# Mutational analysis of a nanobody designed against a Uma2 family endonuclease

Target, a Uma2 family endonuclease from a Myxococcales bacterium: MGEAAKKSKLTYAEYLALEEASEGRHEFIDGEAYAMAGGTSRHAVVGANVIAALAQALRGRRCFPVAGSQRIRVPATGGAFYADATVVCDRYVHADDDPDGLTNPTVIVEVLSPSTQDYDRGEKFEHYRLLPSLQHYLLVTATEQSIQHRQRTGDGWRITYHTDGALHLAALGIDLALDDVYANLDMVDGPAAE

Starting nanobody (VHH): QVQLVESGGGLVQAGGSLRLSCAASGRTSSIYIMGWFRQAPGKEREIVGAIGWSGGNTYYADSVRGRVTISRDYAQNTVYLQMNSLKPEDTAVYYCAALVPLSGSSGRVSINFNYWGQGTQVTVSS

Predicted structure:
């Protein structure tokens, strides 16, 4: 090992050392860590609205949404990720090798930006879909009012698209109204300028 | 492009203390994280702890938590590993390593410990 310094993959322990010692967050895929990009103000407002809407709809239930500081550990692939919102029901279950790595989300929400949307639609979902607990994956577009809803079926996923009204999260027994998710964006864009 | 030199190793009795140093030179502004690793004879190299180059946040492995402290001298680009309450099982060659982000073949930034020192022997006698 000490004969030559060569590029090598990180172990998960080394990834956790990075996450604890650095000032940023990183996602972990196949032994490599990748820095997470910062979001826009629209991304931040939409993310906050999603959390608020979910928390209000889930009041009195054994499910609760948490924001983007919750690490999601995917044992089947070895990956680790952070989502814009994560809903856990009943009790948190953490990975044996990561006491803060959540393994049992029921809902994951990603707020899309132009720079990350292909990743969130594709590669990230290929990891998330292997979490047995995951029932709903929401891809919320920050730049326009549009939500793609992926809902687990017995042996696959149903995809629906929503541009108004509400979508139903059957695993939680709640509706999520698009007006709530996209509220307050005039505060970012300024008064309606025409 | 980054050179790392460890020093401060030696023989110490169980229960004693030792401070290791890692002096960094070259393109030190590219360093993201400095790590301390150790390798005992016949065992795999393991991370002992790490420190953020700019922010100073630290990580410690469970096997040493509460017994070691990592600190940095920003003026001299040197990182220290203070080890206390040393045990015979702490006997190993200790390495410092720098985690420097590099562009990968896919265009993604690869983050890995790419630069390593030569190592310094720590021997804890009973």
């Amino acid at each position: 090992m000490g004969e030559a310094a060569k590029k090598s993959k990180l172990t998960y322990a080394e990834y956790l050392a990075l996450e604890e010692a650095s000032e940023g967050r990183h996602e972990f895929i196949d032994g490599e860590a990748y820095a997470m990009a910062g979001g826009t103000s629209r991304h931040a407002v939409v993310g906050a609205n999603v959390i608020a809407a979910l928390a209000q709809a889930l009041r009195g239930r054994r499910c609760f949404p948490v924001a983007g500081s919750q690490r999601i550990r995917v044992p089947a692939t070895g990956g680790a990720f952070y989502a814009d919102a994560t809903v856990v029901c009943d009790r948190y279950v953490h990975a044996d090798d990561d006491p803060d790595g959540l393994t049992n989300p029921t809902v994951i929400v990603e707020v899309l930006s132009p720079s990350t949307q292909d990743y969130d639609r594709g590669e990230k979902f290929e990891h998330y879909r292997l979490l047995p607990s995951l029932q709903h994956y929401l891809l919320v577009t920050a730049t326009e009012q549009s939500i793609q809803h992926r809902q687990r079926t017995g042996d696959g996923w149903r995809i629906t698209y929503h541009t108004d009204g509400a979508l139903h999260l059957a695993a939680l027994g709640i509706d999520l109204a698009l007006d709530d998710v996209y509220a307050n964006l005039d505060m970012v864009d300024g008064p309606a300028a025409e | 492009q980054v050179q790392l030199v460890e020093s401060g190793g030696g023989l110490v009795q169980a229960g004693g203390s030792l401070r290791l140093s890692c002096a960094a030179s070259g393109r030190t502004s590219s360093i993201y994280i400095m790590g301390w690793f150790r390798q005992a004879p016949g065992k795999e190299r393991e991370i002992v702890g790490a420190i953020g180059w700019s922010g100073g946040n630290t990580y410690y492995a469970d096997s040493v938590r509460g017994r070691v402290t990592i600190s940095r001298d920003y003026a001299q680009n040197t990182v220290y590993l203070q080890m206390n309450s040393l045990k015979p099982e702490d006997t190993a060659v200790y390495y410092c390593a720098a985690l420097v982000p590099l562009s990968g073949s896919s265009g993604r930034v690869s983050i890995n410990f790419n630069y390593w020192g030569q190592g310094t022997q720590v021997t804890v006698s009973s």

The site includes a target helix bearing hydrophobic Ala17, Leu18 and Ala21 beside acidic Glu14 and Glu20. Flanking loops contribute Ser8, Leu10, Ser22 and Glu23, strands contribute His26 and Glu32 to Ala35, and another helix supplies Tyr119 and Glu123. In the starting nanobody, CDR1 and CDR2 meet the first helix, while CDR3 reaches from target Leu10 to Glu123.

Residues are numbered sequentially along each chain, without an antibody numbering scheme. All structures and binding effects described here are predicted by computation, and none is measured.

## 1. Asn57Leu and Tyr59Glu

The CDR2 mutations Asn57Leu and Tyr59Glu are predicted to impair binding severely. Leu57 retains the contact with target Ala21, and Glu59 lies against target Ala17 and Glu20 as the tyrosine does. This places a carboxylate beside Glu20, so charge repulsion is a likely contributor. The starting design remains the parent sequence.

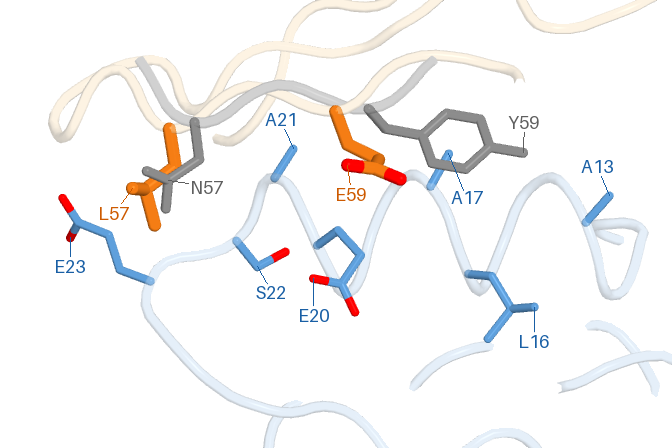
Tyr59Glu and Asn57Leu near target Ala17, Glu20 and Ala21, with old side chains gray, new ones orange and target residues blue. The close-ups each come from a single predicted structure, whose polar contacts are dashed; the description keeps to bonds found in a majority of the models.

## 2. Ile33Phe and Gly52Val

With Ile33Phe in CDR1 and Gly52Val in CDR2, predicted affinity falls sharply. Phe33 keeps the isoleucine's contacts with target Leu18, Ala21 and Ser22, while Val52 rests against Ala21, which the glycine only grazes. Binder Tyr32 loses its hold on target Leu18 and Ser22 and its hydrogen bond to His26, suggesting that the added bulk displaces CDR1. Neither mutation is kept.

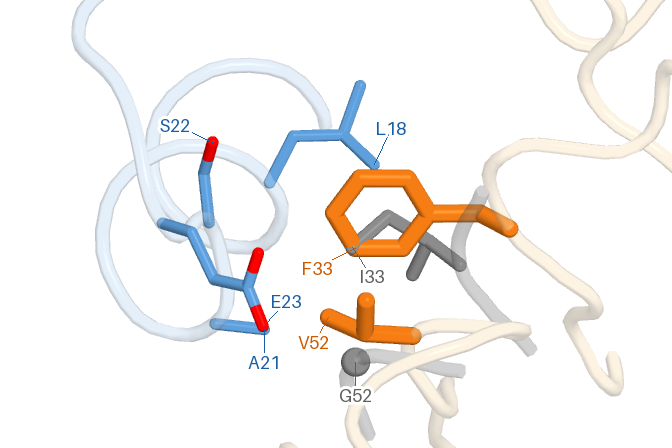
Ile33Phe and Gly52Val beside target Leu18, Ala21 and Ser22.

## 3. Tyr32Asp and Ile33Val

The CDR1 variant carrying Tyr32Asp and Ile33Val is predicted to bind better. Asp32 exchanges the tyrosine's contacts with target Leu18 and His26 for hydrogen bonds to Ser22 and the Glu23 backbone. Val33 still touches target Ala21 and Ser22 but releases Leu18, which binder Leu99 now covers. Binder Ser54 and Ser110 gain hydrogen bonds to target Glu23 and Glu32, respectively. Smaller side chains may fit the helix end more easily. This variant becomes the parent sequence.

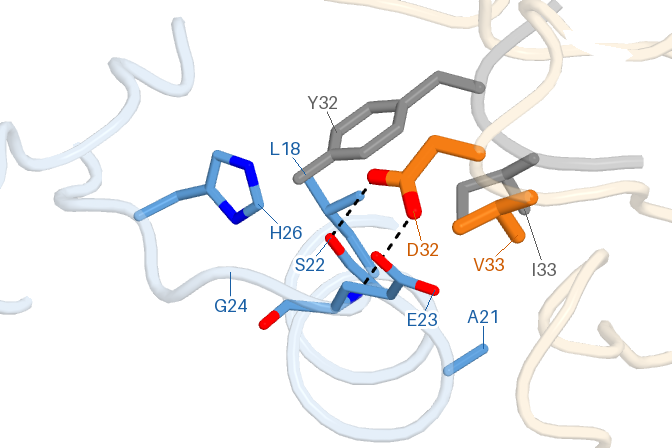
Tyr32Asp and Ile33Val with target Leu18, Ser22, Glu23 and His26.

## 4. Asp32Gly and Arg108Ser

Combining Asp32Gly in CDR1 with Arg108Ser in CDR3 gives a large predicted loss. Gly32 lacks the aspartate's hydrogen bonds to the target loop. Binder Arg108 lies against target Tyr34 and Tyr119 and forms a salt bridge with Glu123, whereas serine scarcely reaches Tyr34. Either truncation could be responsible, and both are discarded.

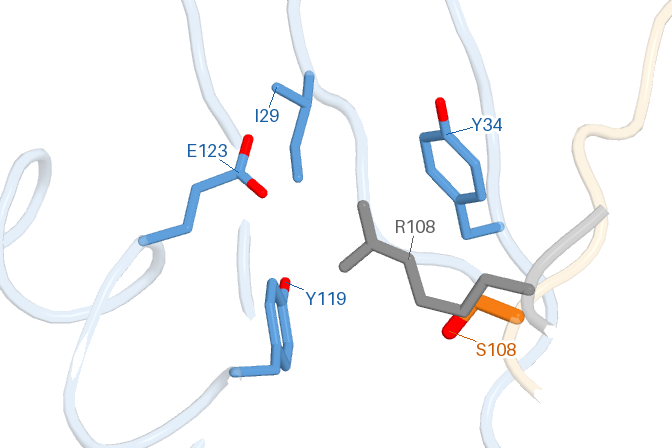
Arg108Ser among target Tyr34, Tyr119 and Glu123.

## 5. Val33Tyr and Tyr59Phe

Val33Tyr in CDR1 and Tyr59Phe in CDR2 are predicted to destabilize the complex greatly. In the parent sequence, Val33 meets target Ala21 and Ser22, and Tyr59 covers target Leu16, Ala17 and Glu20. The variant cannot be placed reliably, so its contacts are unknown, although crowding at binder position 33 would agree with variant 2. The parent sequence stands.

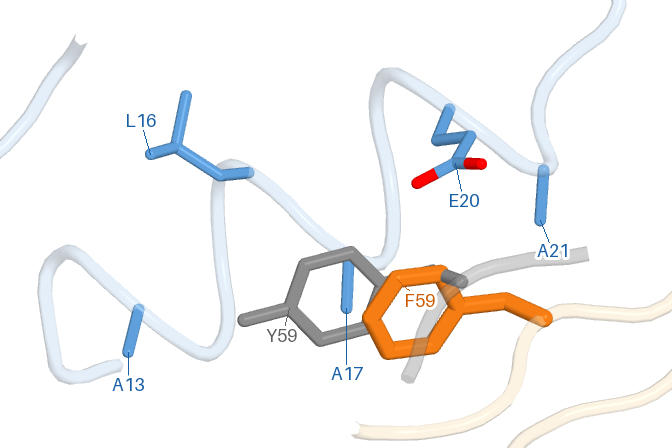
Tyr59Phe alongside target Leu16, Ala17 and Glu20.

## 6. Gly52Leu and Ser54Thr

Introducing Gly52Leu and Ser54Thr into CDR2 makes predicted affinity fall steeply. Gly52 originally sits at the edge of target Ala21, and Ser54 hydrogen-bonds to target Glu23. No dependable binding geometry emerges for the variant, possibly because leucine lacks room beside the helix. The mutations are dropped.

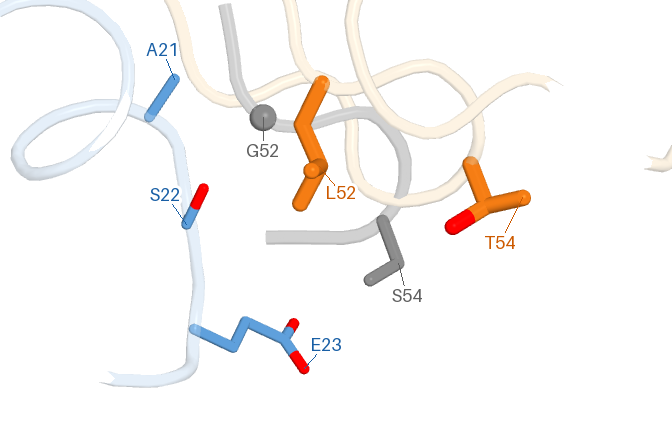
Gly52Leu and Ser54Thr near target Ala21, Ser22 and Glu23.

## 7. Arg108Tyr and Val109Ile

The CDR3 pair Arg108Tyr and Val109Ile is predicted to impair binding. Tyr108 preserves the contacts with target Tyr34 and Tyr119 but cannot form the salt bridge to Glu123. Ile109, like valine, only brushes the target strand. Loss of the charge pair is therefore the likelier cause, and the parent sequence is retained.

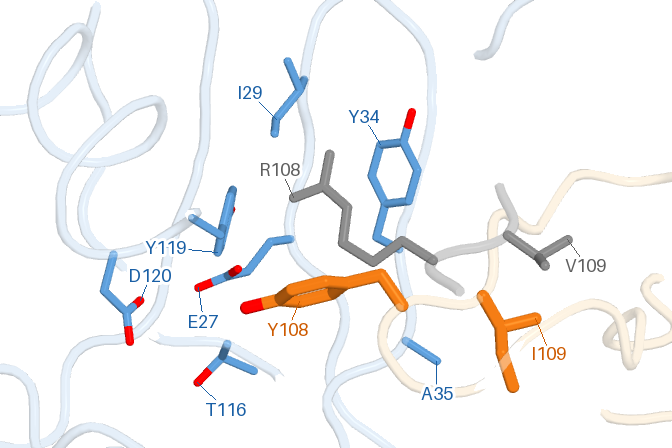
Arg108Tyr and Val109Ile with target Tyr34, Ala35 and Tyr119.

## 8. Ala50Pro and Gly52Ser

A nanobody with Ala50Pro and Gly52Ser in CDR2 is predicted to bind much worse. Marginal contacts become closer ones, with Pro50 against target Ala17 and Ala21 and Ser52 against Ala21, while binder Tyr59 leaves target Leu16. Proline may distort the binder backbone, or even serine may be too large here. Neither is carried forward.

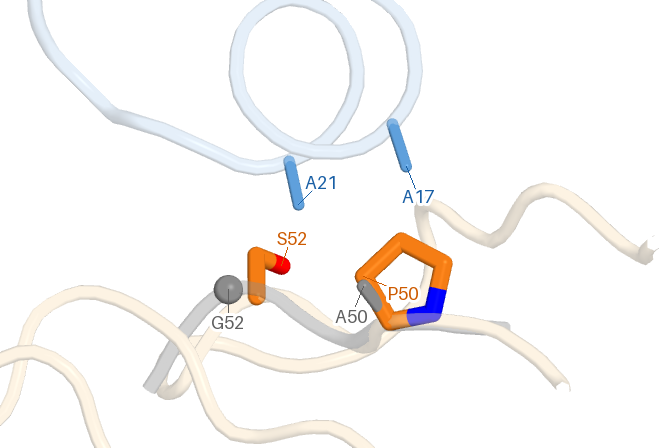
Ala50Pro and Gly52Ser facing target Ala17 and Ala21.

## 9. Asp32Ile and Asn112Thr

Asp32Ile in CDR1 and Asn112Thr in CDR3 leave predicted affinity essentially unchanged. Ile32 forfeits the hydrogen bonds to target Ser22 and Glu23. Thr112 trades contact with target Leu10 for a hydrogen bond to the Ser8 backbone, and binder Phe113 settles against Leu10. These changes may offset one another, which suggests that the aspartate is replaceable. The parent sequence stays as it is.

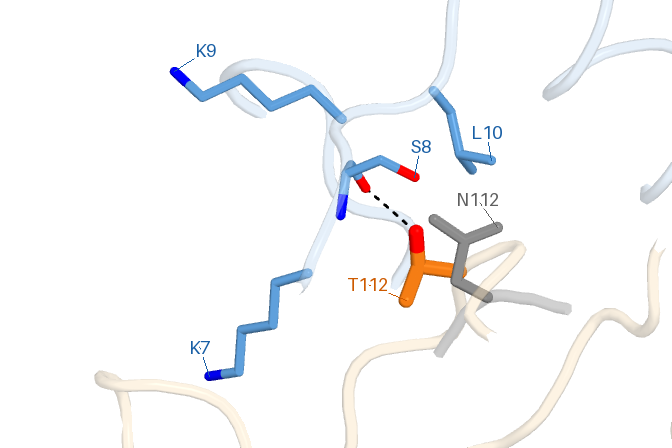
Asn112Thr beside target Ser8, Lys9 and Leu10.

## 10. Gly52Met and Asn112Leu

Pairing Gly52Met in CDR2 with Asn112Leu in CDR3 produces a large predicted loss. The original residues lie near target Ala21 and against target Leu10, respectively, but the variant's placement is too uncertain to assign contacts. Crowding at binder position 52 is again plausible, and the variant is set aside.

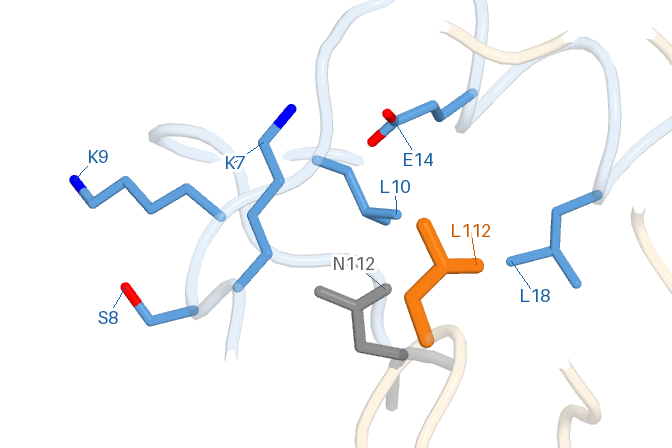
Asn112Leu near target Ser8 and Leu10, with the variant superimposed on the earlier design's pose.

## 11. Ile51Trp and Ile111Val

Pairing Ile51Trp in CDR2 with Ile111Val in CDR3 is predicted to stabilize the complex. Trp51, like isoleucine, hardly contacts target Ala21. Val111 keeps the main-chain hydrogen bond to target Ala33, and its packing moves from target His26 to Ala33. Binder Arg45 gains a salt bridge with target Glu14, and binder Asn112 a hydrogen bond to the target Ser8 backbone, so the benefit may be partly indirect. Both mutations enter the parent sequence.

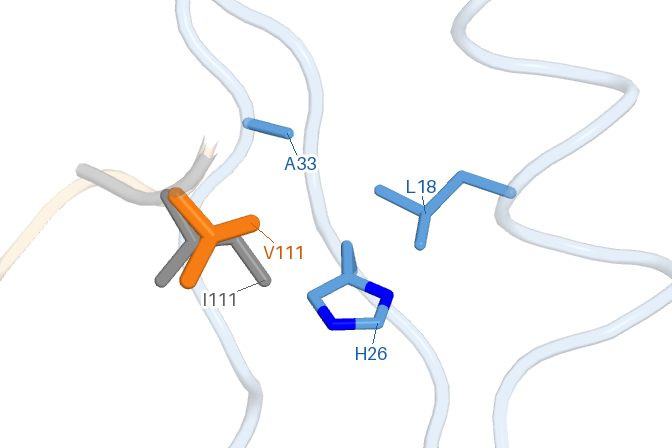
Ile111Val among target Leu18, His26 and Ala33.

## 12. Val33Tyr and Asn112Met

With Val33Tyr in CDR1 and Asn112Met in CDR3, the nanobody is predicted to bind far worse. Tyr33 leaves target Ala21, reaches Leu18 and hydrogen-bonds to the Glu23 backbone, but binder Asp32 and Gly55 lose their bonds to target Ser22 and Glu23. Met112 keeps neither the asparagine's bond to target Ser8 nor its contact with Leu10. Disruption at both target loops probably outweighs the new contacts. The parent sequence is unchanged.

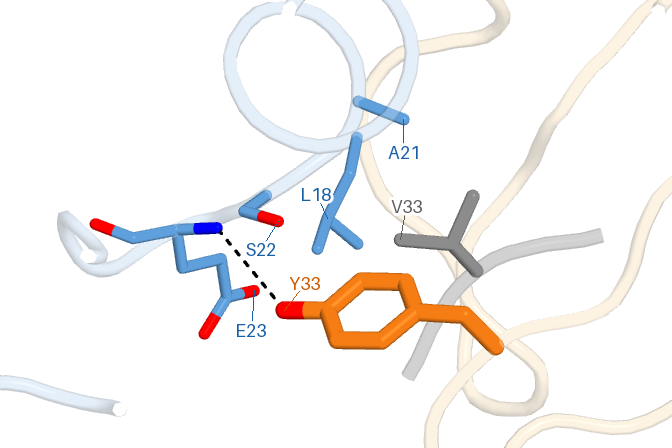
Val33Tyr with target Leu18, Ala21, Ser22 and Glu23.

## 13. Ser110Arg and Asn114Tyr

When CDR3 carries Ser110Arg and Asn114Tyr, predicted affinity rises. Arg110 stays against target Tyr34 but gives up the serine's hydrogen bond to Glu32. Tyr114 grazes target Lys6, where asparagine has no lasting contact. Binder Val109 and Val111 gain packing against target Ala35 and His26, respectively. CDR3 may thus sit more snugly on the strands, though the mutated residues' own contacts do not explain the result. This variant becomes the parent sequence.

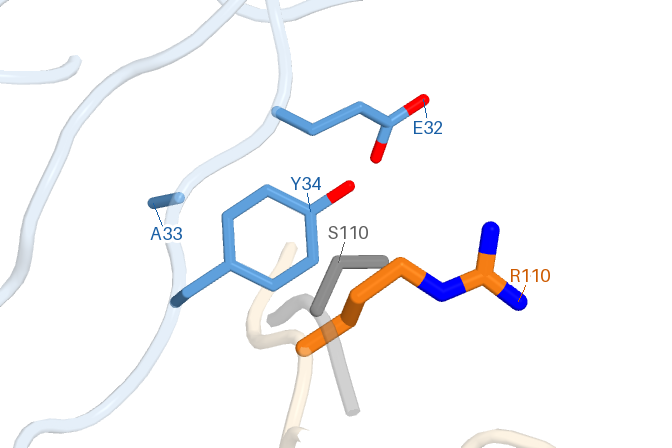
Ser110Arg beside target Glu32, Ala33 and Tyr34.

## 14. Leu99Phe and Phe113Gln

Leu99Phe and Phe113Gln, both in CDR3, are predicted to impair binding substantially. Gln113 loses the phenylalanine's contact with target Leu10, while Phe99 extends from target Leu18 to touch Leu10 as well. The nanobody shifts, losing the contact between its Val109 and target Ala35. A ring at binder position 99 appears unable to replace the one at 113 and may itself disturb the fit. Neither mutation is adopted.

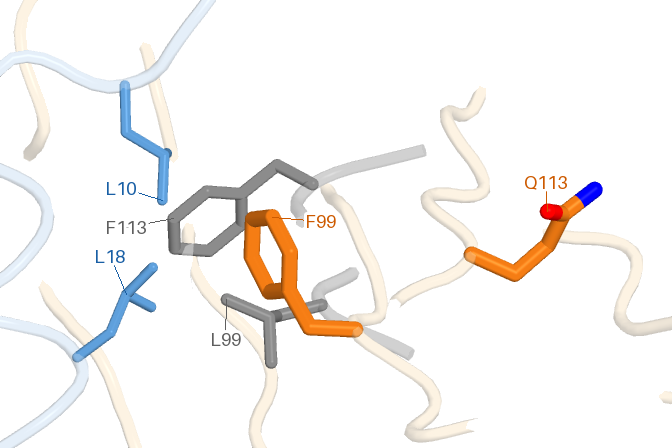
Leu99Phe and Phe113Gln with target Leu10 and Leu18.

## 15. Asn57Gly and Phe113Glu

Asn57Gly in CDR2 and Phe113Glu in CDR3 are predicted to destabilize the complex strongly. Gly57 replaces packing against target Ala21 with a main-chain hydrogen bond, and Glu113 disengages from target Leu10. The nanobody again moves, separating its Leu99 from target Leu18 and breaking the backbone bond between its Val109 and target Ala35. Together with variant 14, this suggests that a hydrophobic residue at binder position 113 helps set the orientation. The parent sequence is kept.

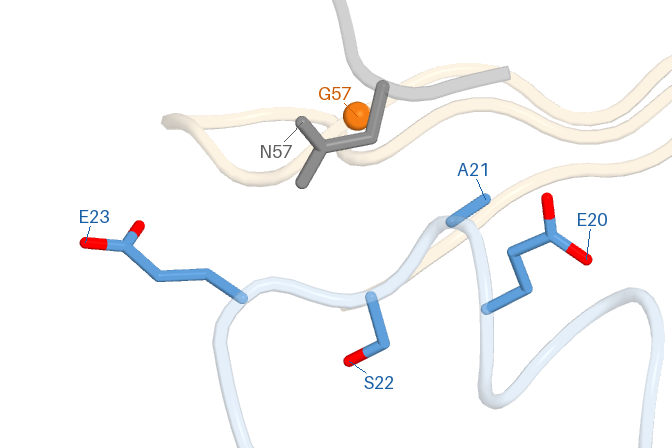
Asn57Gly near target Glu20, Ala21 and Ser22.

## Final design

The best design is variant 13, which carries Tyr32Asp, Ile33Val, Ile51Trp, Ser110Arg, Ile111Val and Asn114Tyr and is predicted to bind far better than the starting nanobody.

Final sequence: QVQLVESGGGLVQAGGSLRLSCAASGRTSSIDVMGWFRQAPGKEREIVGAWGWSGGNTYYADSVRGRVTISRDYAQNTVYLQMNSLKPEDTAVYYCAALVPLSGSSGRVRVNFYYWGQGTQVTVSS

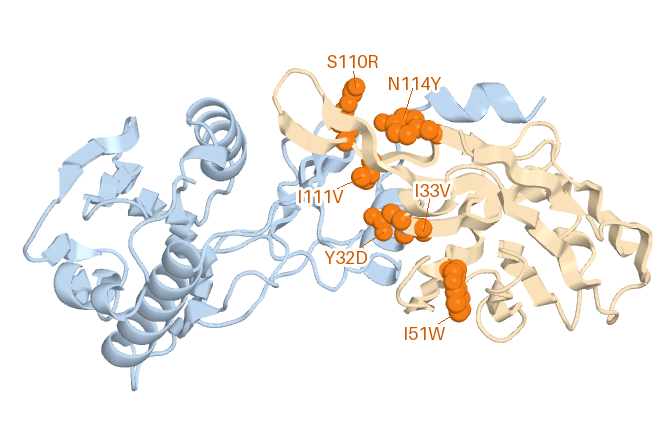
The final complex, with the target pale blue, the binder pale orange and side chains that differ from the start as orange spheres.

## What the predictions favor

Because all mutations come in pairs, preferences at single positions are inferences. Along the target strands, the predictions favor a CDR3 in which Val109 and Val111 form backbone hydrogen bonds with target Ala35 and Ala33. They also favor a positive Arg108 for target Glu123, hydrophobic Leu99 and Phe113 for target Leu18 and Leu10, and a small polar residue at binder position 112 for the target Ser8 backbone.

Around target Ala21 and Ser22, the preferred binder residues are compact: Asp32, Val33 and Gly52, although isoleucine at position 32 appears tolerable. Binder Asn57 and Tyr59 cover target Ala17, Glu20 and Ala21, while framework Phe37, Arg45 and Ile47 engage target Glu14.

The predictions argue against aromatic residues at binder position 33, any side chain at 52, a negative charge at 59, loss of the positive charge at 108, long hydrophobic residues at 112, and polar or charged residues at 113.